# A nanobody against a DUF771 protein, one candidate at a time

The surface this nanobody covers is a patch of short helices and loops, where tryptophans and other nonpolar side chains lie among acidic ones. It belongs to the target, a DUF771 domain-containing protein from Lactobacillaceae.

Target sequence: MSVLLEILKSATPAERQEAAKMLKPYLTVEEKPQKPLRFLSTKEFKARLPRQKNEAWIRDVLLEREPILKQWVYGLHGGKGVKVRFDPAAVDWVLEHRHEIDWRG

Starting binder sequence: DVQLVESGGGLVQAGGSLRVSCAASGRSARYIPIGWFRQAPGKEREFVAAIRSGRGITYYADSVKGRFTISRDSAKNTVYLQMNSLKPEDTAVYYCAADVGGGPGEKTSESDYNYWGQGTQVTVSS

The two are predicted to dock like this:
């Protein structure tokens, strides 16, 4: 619990509004996650698949055959220097549906 | 393909509560990001609330924050919109929509969603 939060708890509604205005430029930095999320690189995601597939196949074939996975893939079209990162939930989904995935190619 | 069926609409007095449901079917339905939209007579369809898969991250239109709660029962492949403190201006047809194949992030536009239900009418009398 930060000192800022304690100040806001004791403030009047008007003071809270004013504090929010003053802090707004700084608060857009962080969406408050419940816990730190450890994302996987494409190499790490590849290592957890039930079939041996290279990284290009994962990005270019798997995600098109199973577009539901894209909700868990960050930076997919982010350009030069943007790393692709996978929410571990993507691994869970693949393992659950491994017998339904078309692994050819 | 995903199929979505809304239910639970009806007539309720102002200040009352109502829960609408979105039953999703199809492969992996419990993982699909779902949004609720509504369309009042003579108005454009507007975003209400959405729930992302995996961690249950939710977000709301300003007009419903604090009054509406979106939730998911993954065992039933059903997303709920609990609507409390209802007002006559909440009267609308409520639609659920699915975002299959979109990336992560907040999705508040109709064009972000590629599957739609048929809608359920909610009427709030004064």
């Amino acid at each position: 619990m930060s000192v800022l939060l304690e100040i806001l708890k004791s403030a009047t509604p008007a003071e809270r509004q004013e504090a929010a205005k003053m802090l707004k430029p700084y608060l857009t930095v962080e969406e408050k996650p419940q816990k730190p999320l450890r994302f996987l690189s494409t190499k790490e995601f590849k290592a957890r698949l039930p079939r041996q597939k290279n990284e290009a196949w994962i990005r270019d074939v798997l995600l098109e055959r199973e577009p539901i996975l894209k909700q868990w893939v960050y930076g997919l079209h982010g350009g030069k220097g943007v790393k692709v990162r996978f929410d571990p939930a993507a691994v869970d989904w693949v393992l659950e549906h491994r017998h339904e995935i078309d692994w050819r190619g | 393909d995903v199929q979505l069926v809304e239910s639970g609409g009806g007539l309720v007095q102002a200040g009352g509560s109502l829960r609408v449901s979105c039953a999703a079917s199809g492969r992996s339905a419990r993982y699909i990001p779902i949004g609720w939209f509504r369309q009042a007579p003579g108005k454009e369809r507007e975003f209400v609330a959405a729930i992302r898969s995996g961690r249950g991250i939710t977000y709301y239109a300003d007009s419903v924050k604090g009054r509406f709660t979106i939730s998911r029962d993954s065992a039933k492949n059903t997303v709920y919109l609990q609507m409390n403190s209802l007002k006559p201006e909440d009267t609308a047809v409520y639609y659920c929509a699915a975002d299959v194949g979109g990336g992560p992030g907040e999705k508040t536009s109709e064009s972000d969603y590629n599957y739609w239900g048929q809608g359920t009418q909610v009427t709030v009398s004064s």

All structures and binding effects described here come from computational prediction, not from laboratory measurement. Residues are numbered sequentially along each chain, with no antibody numbering scheme.

At the start, all three binding loops reach the target. In CDR1, Arg27 forms salt bridges with target Glu66 and Glu100, Arg30 pairs with target Glu96, and Tyr31 lies against target Trp72 and Trp93. In CDR2, Arg55 pairs with target Asp87, while Gly102 and Pro104 of CDR3 meet the target around Gln71. Each candidate makes one or more substitutions in the running best, which is initially this starting binder.

## CDR1 and CDR2 beside the tryptophans

The S28Y variant is predicted to engage the target about as strongly as the running best does. Binder Ser28 rests against target Trp93 and hydrogen-bonds to it and to His97. Tyrosine instead bonds to target Glu66 and covers Ile68 and Trp93. Elsewhere, binder Arg27 loses its packing with target Trp93, and binder Arg55 gains contact with target Leu37. The gains and losses may simply cancel, and the substitution is set aside.

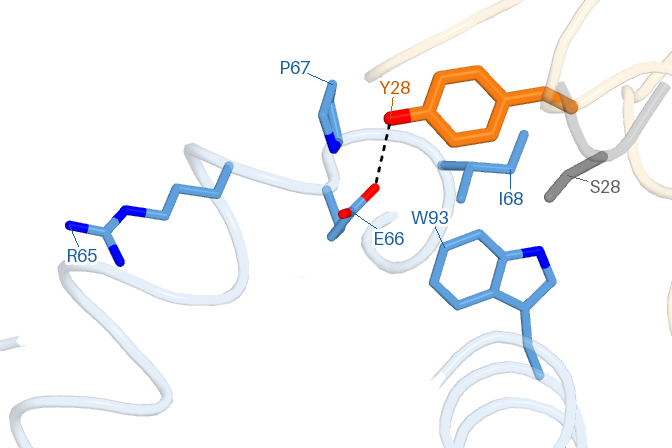
S28Y, with the old side chain in gray, the new one in orange, and target residues including Glu66, Ile68 and Trp93 in blue. Throughout, dashed lines are the polar contacts of just the one model drawn; the text follows the consensus of the predictions, so the two can differ.

G54P is a predicted gain for binding. Gly54 in CDR2 has no steady partner, whereas the proline ring settles against target Trp72 and Ala89. Beside it, binder Ser53 gains a backbone hydrogen bond to target Trp72, and binder Arg55 reaches target Leu37. Proline adds nonpolar surface and restricts the backbone, so it may both fill space and steady the loop. G54P is carried forward.

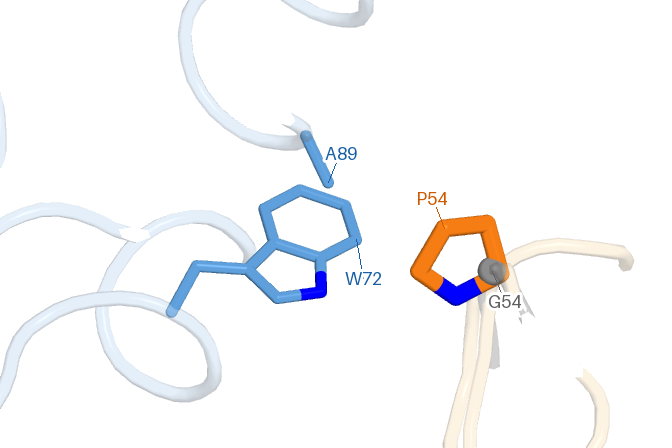
G54P beside target Trp72 and Ala89.

## The loops around target Gln71

R27V with G101Y and P104L: a far worse binder in the prediction. The candidate has no reliable placement on the target, so only the old contacts can guide us. It removes the arginine that pairs with target Glu66 and Glu100, enlarges a glycine that grazes target Pro67 and Lys70, and replaces the proline lying on target Gln71, Val73 and Tyr74. Any of these could be costly.

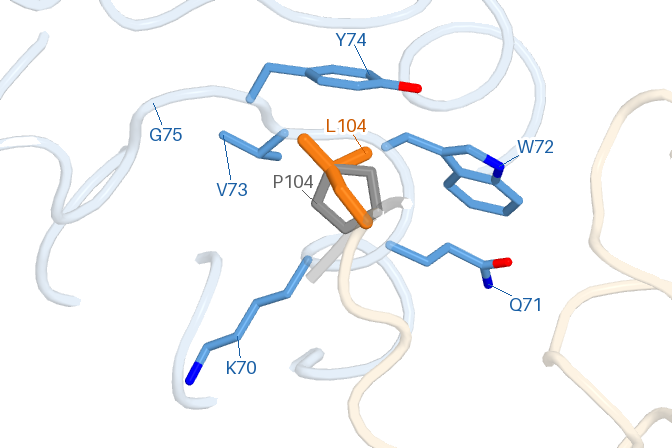
P104L with the target stretch from Lys70 to Gly75.

With P33L, S53L and G102S, interaction with the target is expected to be strongly disfavoured. In the running best, binder Pro33 leans on target Gln71, binder Gly102 bonds to that same residue backbone to backbone, and binder Ser53 bonds to target Trp72. Every replacement is larger and might crowd this close approach, but no dependable complex emerges to show which matters.

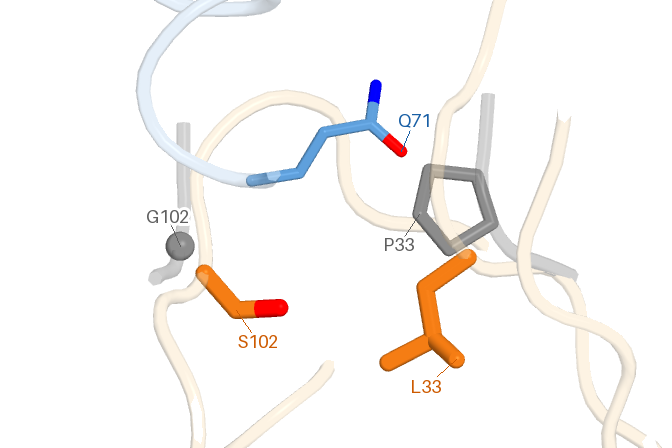
G102S and P33L around target Gln71.

Modelled binding by the I32A, P54S and E106R variant trails far behind that of the running best. Its position on the target is uncertain. Binder Ile32 only brushes target Ile68 and binder Glu106 has no steady partner, so losing the proline against target Trp72 and Ala89 is the most visible change, though not an isolated one.

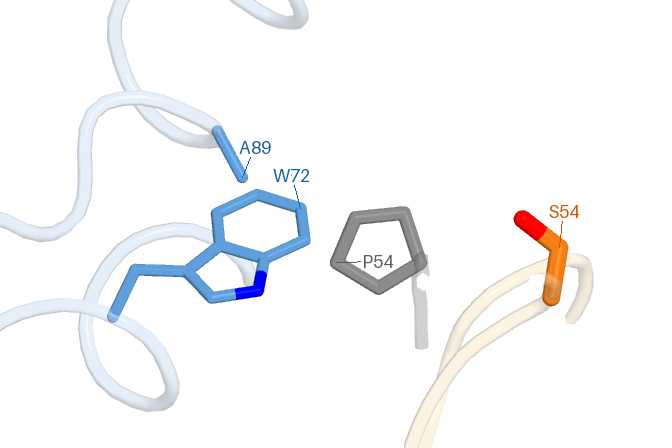
P54S next to target Trp72 and Ala89.

The P104L variant is predicted to engage the target far less strongly than the running best does. This CDR3 substitution alone leaves the binder without a credible docking arrangement. Leucine is also nonpolar, so the fit against target Gln71, Val73 and Tyr74 probably depends on proline's compact ring or its hold on the backbone. P104L could therefore account for the earlier loss with R27V and G101Y, although that does not clear them.

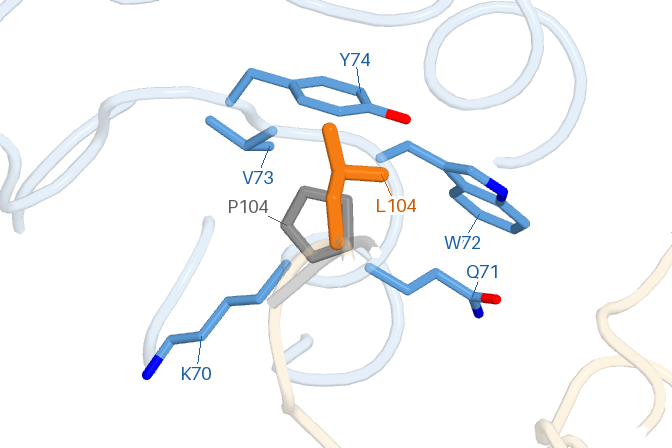
P104L facing target Gln71, Val73 and Tyr74.

## The CDR2 flank and the Trp93 patch

I57S is computed to be roughly binding-neutral. Neither isoleucine nor serine at this CDR2 position makes a lasting contact with the target, which plausibly explains why a change in both size and polarity matters so little. The running best still carries only G54P.

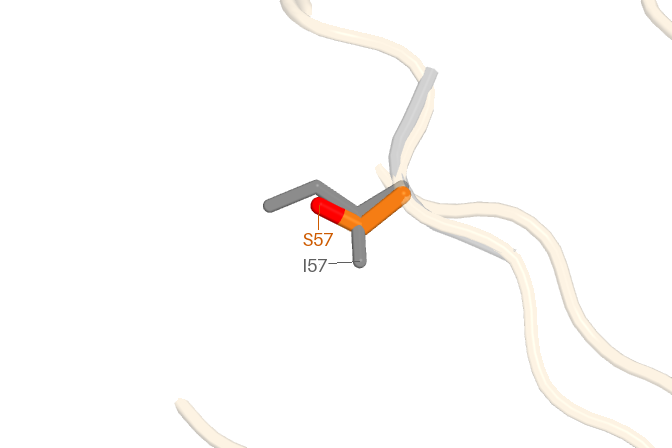
I57S, with no target residue near enough to be drawn.

S28G with S53N and G101E: a much worse predicted binder. These substitutions remove the serine resting on target Trp93, alter the residue bonded to target Trp72, and add a charge near target Pro67 and Lys70. The resulting complex is too uncertain to read, and the blame cannot be divided.

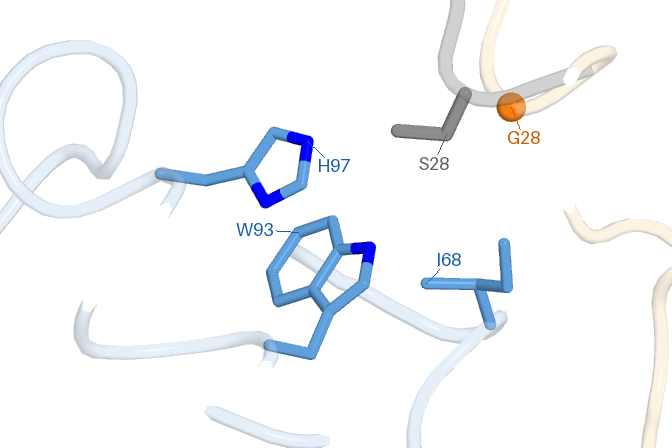
S28G near target Ile68, Trp93 and His97.

Under R27T, interaction with the target is expected to be heavily disfavoured. Binder Arg27 offers a long, positive side chain to target Glu66 and Glu100. Threonine is short and neutral, and the variant finds no well-defined place on the target. The likely inference is that these salt bridges anchor CDR1.

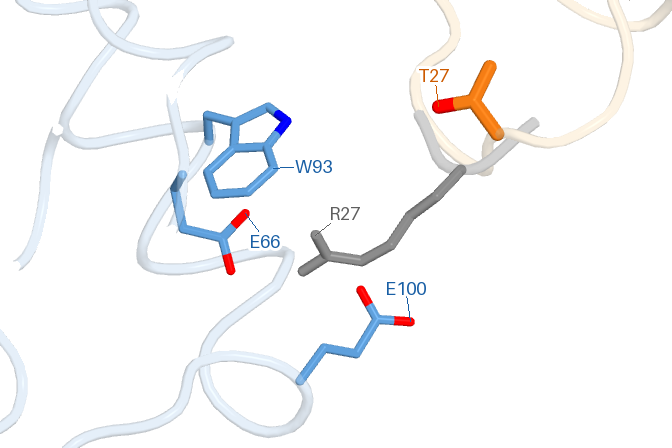
R27T with target Glu66, Trp93 and Glu100.

Predicted binding by the S28G variant trails that of the running best. Serine packs against target Trp93, while glycine keeps only a glancing contact with target Ile68. Even a small side chain seems useful here, and glycine may also loosen the loop.

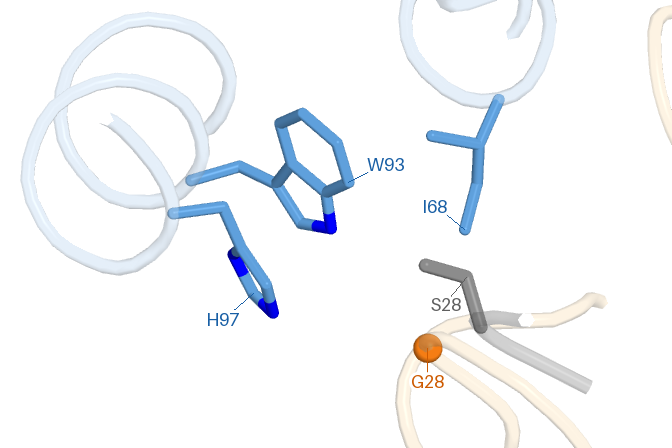
S28G alongside target Ile68, Trp93 and His97.

The S28Y, I32A and I57S variant is predicted to engage the target more strongly than the running best does. Where serine meets only target Trp93, tyrosine also spreads over Pro67 and Ile68 and hydrogen-bonds to Glu66, a sensible use of a ring with a polar tip. Binder Ala32 grazes target Ile68 as isoleucine does, and binder Ser57 still has no steady partner. Crediting the tyrosine is tempting, but S28Y alone is about neutral in the starting design, I57S alone is about neutral alongside G54P, and I32A is not isolated. The gain belongs to the combination, and all three join G54P in the running best.

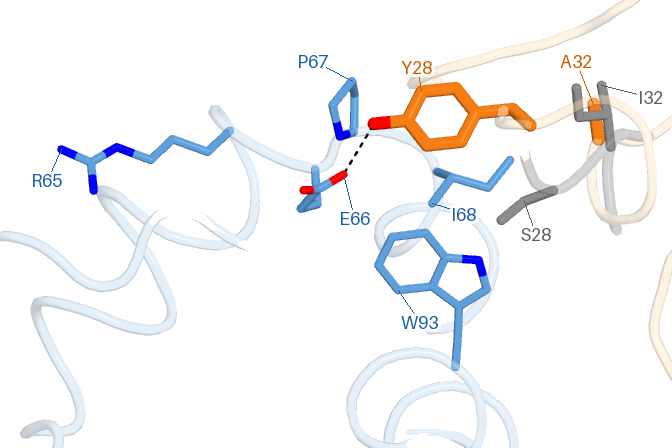
S28Y and I32A with target Glu66, Pro67, Ile68 and Trp93.

## The target stretch from Pro67 to Trp72

Together, Y28F, Y31W and G102W are a large predicted loss for binding. Phenylalanine lacks the hydroxyl that binder Tyr28 offers to target Glu66. Tryptophan enlarges binder position 31, where tyrosine sits among target Ile68, Trp72, Trp93 and His97 and bonds to Glu96. Another tryptophan replaces the glycine bonded to the backbone of target Gln71. Crowding is plausible, but there is no trustworthy structure to confirm it.

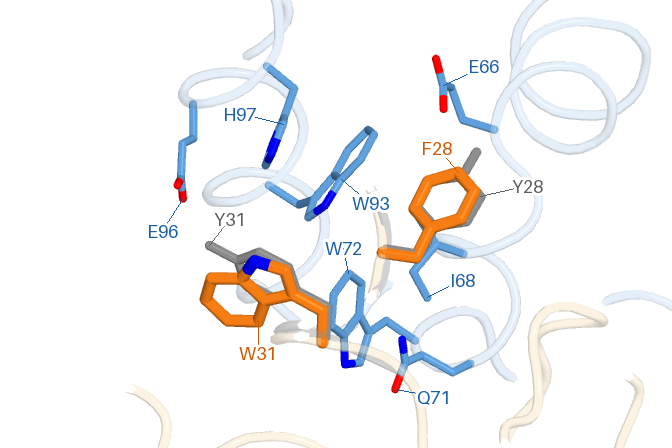
Y31W and Y28F among target Glu66, Ile68, Trp72, Trp93 and Glu96.

G101E: a far worse binder, as modelled. Like the glycine it replaces in CDR3, glutamate only skims target Pro67 and Lys70, and the one contact lost is between binder Arg55 and target Leu37. The contacts do not explain so large a drop. The loop may need glycine's backbone freedom, or a negative charge may be unwelcome near this generally acidic surface.

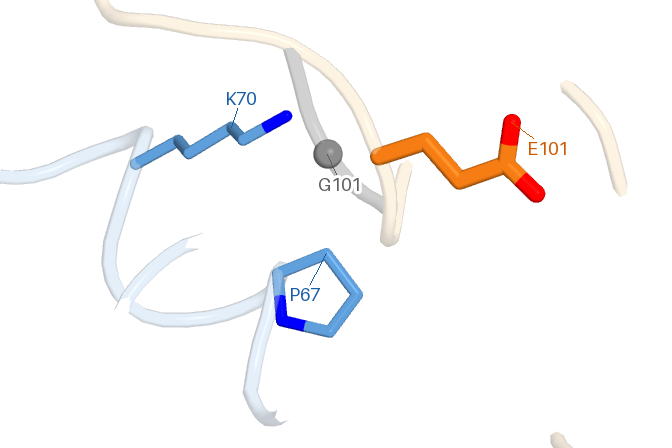
G101E beside target Pro67 and Lys70.

With S53G, interaction with the target is predicted to be disfavoured. The backbone hydrogen bond to target Trp72 disappears and the binder shifts, so that its Pro54 leaves target Ala89 and its Arg55 leaves target Leu37. Serine may help hold CDR2 in a shape that lets its neighbours make their contacts.

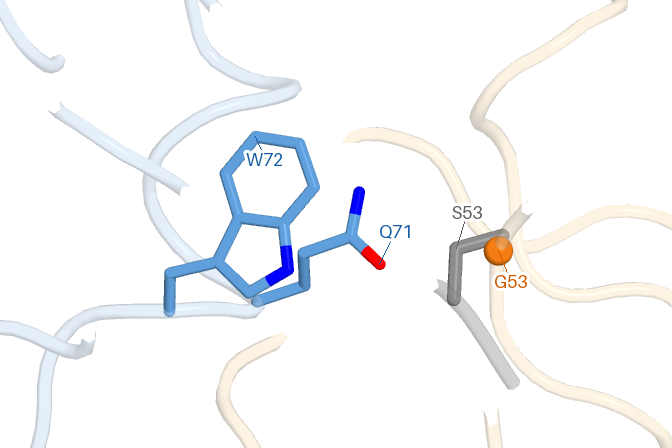
S53G with target Gln71 and Trp72.

Computed binding by the R27H, Y28F and Y31W variant falls far short of the running best. No convincing bound arrangement is found. Histidine, shorter and mostly uncharged, is a poor stand-in for the arginine facing target Glu66 and Glu100, which fits the R27T result. The missing hydroxyl at binder position 28 and the added bulk at 31 may contribute too.

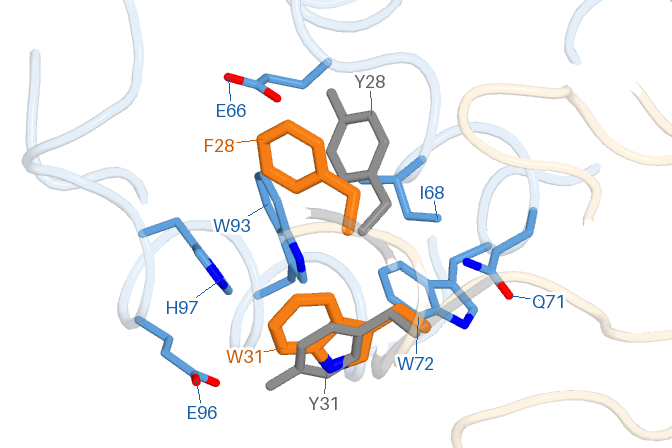
Y31W and Y28F near target Glu66, Trp72, Trp93 and His97.

The V100P variant is predicted to engage the target much less strongly than the running best does. Val100 in CDR3 lightly touches target Pro67 and Ile68. Proline gains a hydrogen bond between its backbone and that of target Ile68, but the binder moves on the target. Its rigid ring may distort the loop, a reminder that a new bond need not mean a better interface.

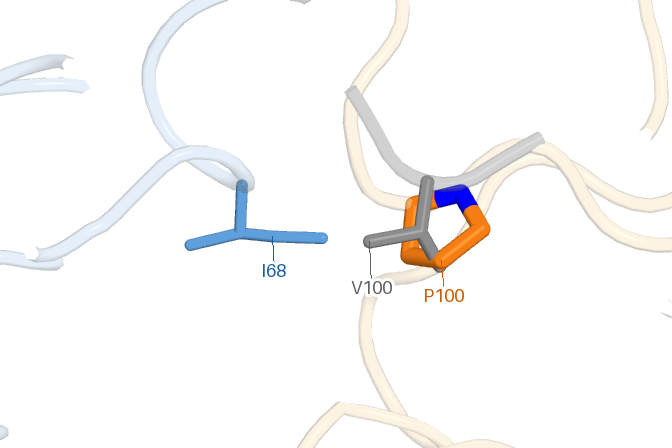
V100P next to target Ile68.

## CDR1 over target Ile68 and Trp93

Y31F with S53D and G101E is a large loss for modelled binding. Phenylalanine cannot make tyrosine's hydrogen bond to target Glu96, and aspartate brings a charge to the position beside target Trp72. The binder's placement is unresolved. Because G101E alone is already very damaging, this candidate says little about the other two substitutions.

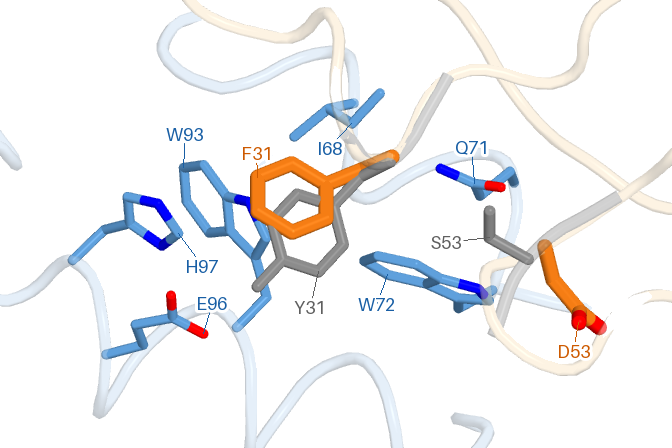
Y31F and S53D with target Gln71, Trp72, Trp93 and Glu96.

Y31V: a better predicted binder. Valine gives up tyrosine's hydrogen bond to target Glu96 and its contact with His97, but keeps the packing against Ile68, Trp72 and Trp93 and the backbone hydrogen bond to Gln71. Binder Val100 now rests on target Ile68, while binder Tyr28 loses contact with target Pro67. A compact nonpolar side chain may suit this hydrophobic cluster better and let CDR3 settle beside it. Y31V is carried forward.

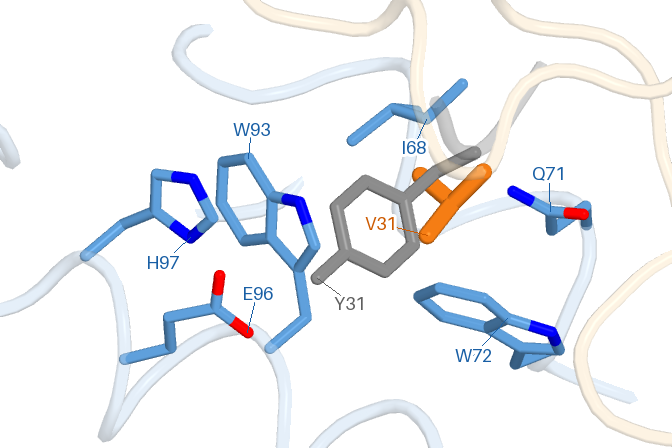
Y31V among target Ile68, Gln71, Trp72, Trp93, Glu96 and His97.

Under Y28G, interaction with the target is expected to be strongly disfavoured. Glycine removes both the ring lying on target Ile68 and Trp93 and the hydroxyl bonded to Glu66, and the binder can no longer be placed with confidence. As with S28G, the probable causes are lost packing and a more flexible CDR1. The tyrosine stays.

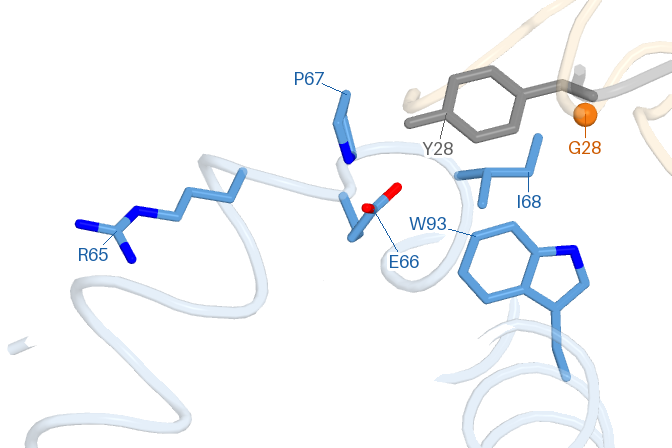
Y28G beside target Glu66, Ile68 and Trp93.

## The whole interface

The best design overall carries S28Y, Y31V, I32A, G54P and I57S. It is predicted to bind far better than the starting design, and its interface is modelled with confidence.

Final binder sequence: DVQLVESGGGLVQAGGSLRVSCAASGRYARVAPIGWFRQAPGKEREFVAAIRSPRGSTYYADSVKGRFTISRDSAKNTVYLQMNSLKPEDTAVYYCAADVGGGPGEKTSESDYNYWGQGTQVTVSS

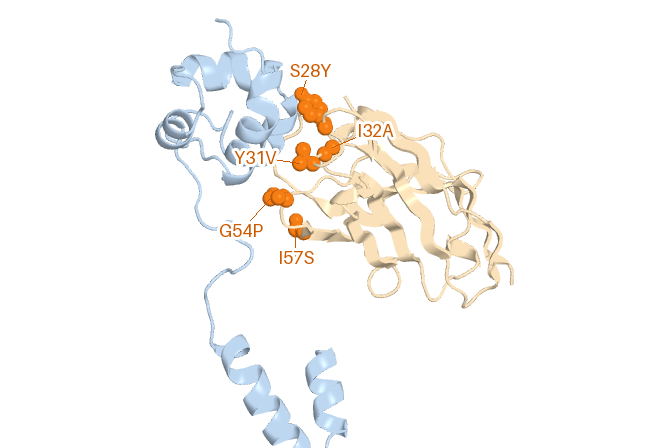
The final complex, with the target in pale blue, the binder in pale orange, and side chains that differ from the start as orange spheres.

The predictions favour a binder that covers the target's Ile68, Trp72 and Trp93 with well-fitted side chains and meets the surrounding acids with positive charge. In CDR1, that means arginine at 27 for target Glu66 and Glu100, a compact valine at 31, and a side chain at 28 that reaches target Trp93, with tyrosine serving in the best combination. Binder Arg30 and Arg55 add salt bridges to target Glu96 and Asp87, although no candidate tests them.

In CDR2, the predictions favour serine at 53 and proline at 54, beside target Trp72 and Ala89, while binder position 57 accepts either isoleucine or serine. In CDR3, they favour valine at 100 against target Ile68, glycine at 101, and proline at 104 against target Gln71, Val73 and Tyr74. Binder Pro33 and Gly102 also hold target Gln71 and seem worth keeping, though neither is changed alone.

The binder substitutions to avoid, on these predictions, are a short neutral residue at 27, glycine at 28 or 53, proline at 100, glutamate at 101 and leucine at 104.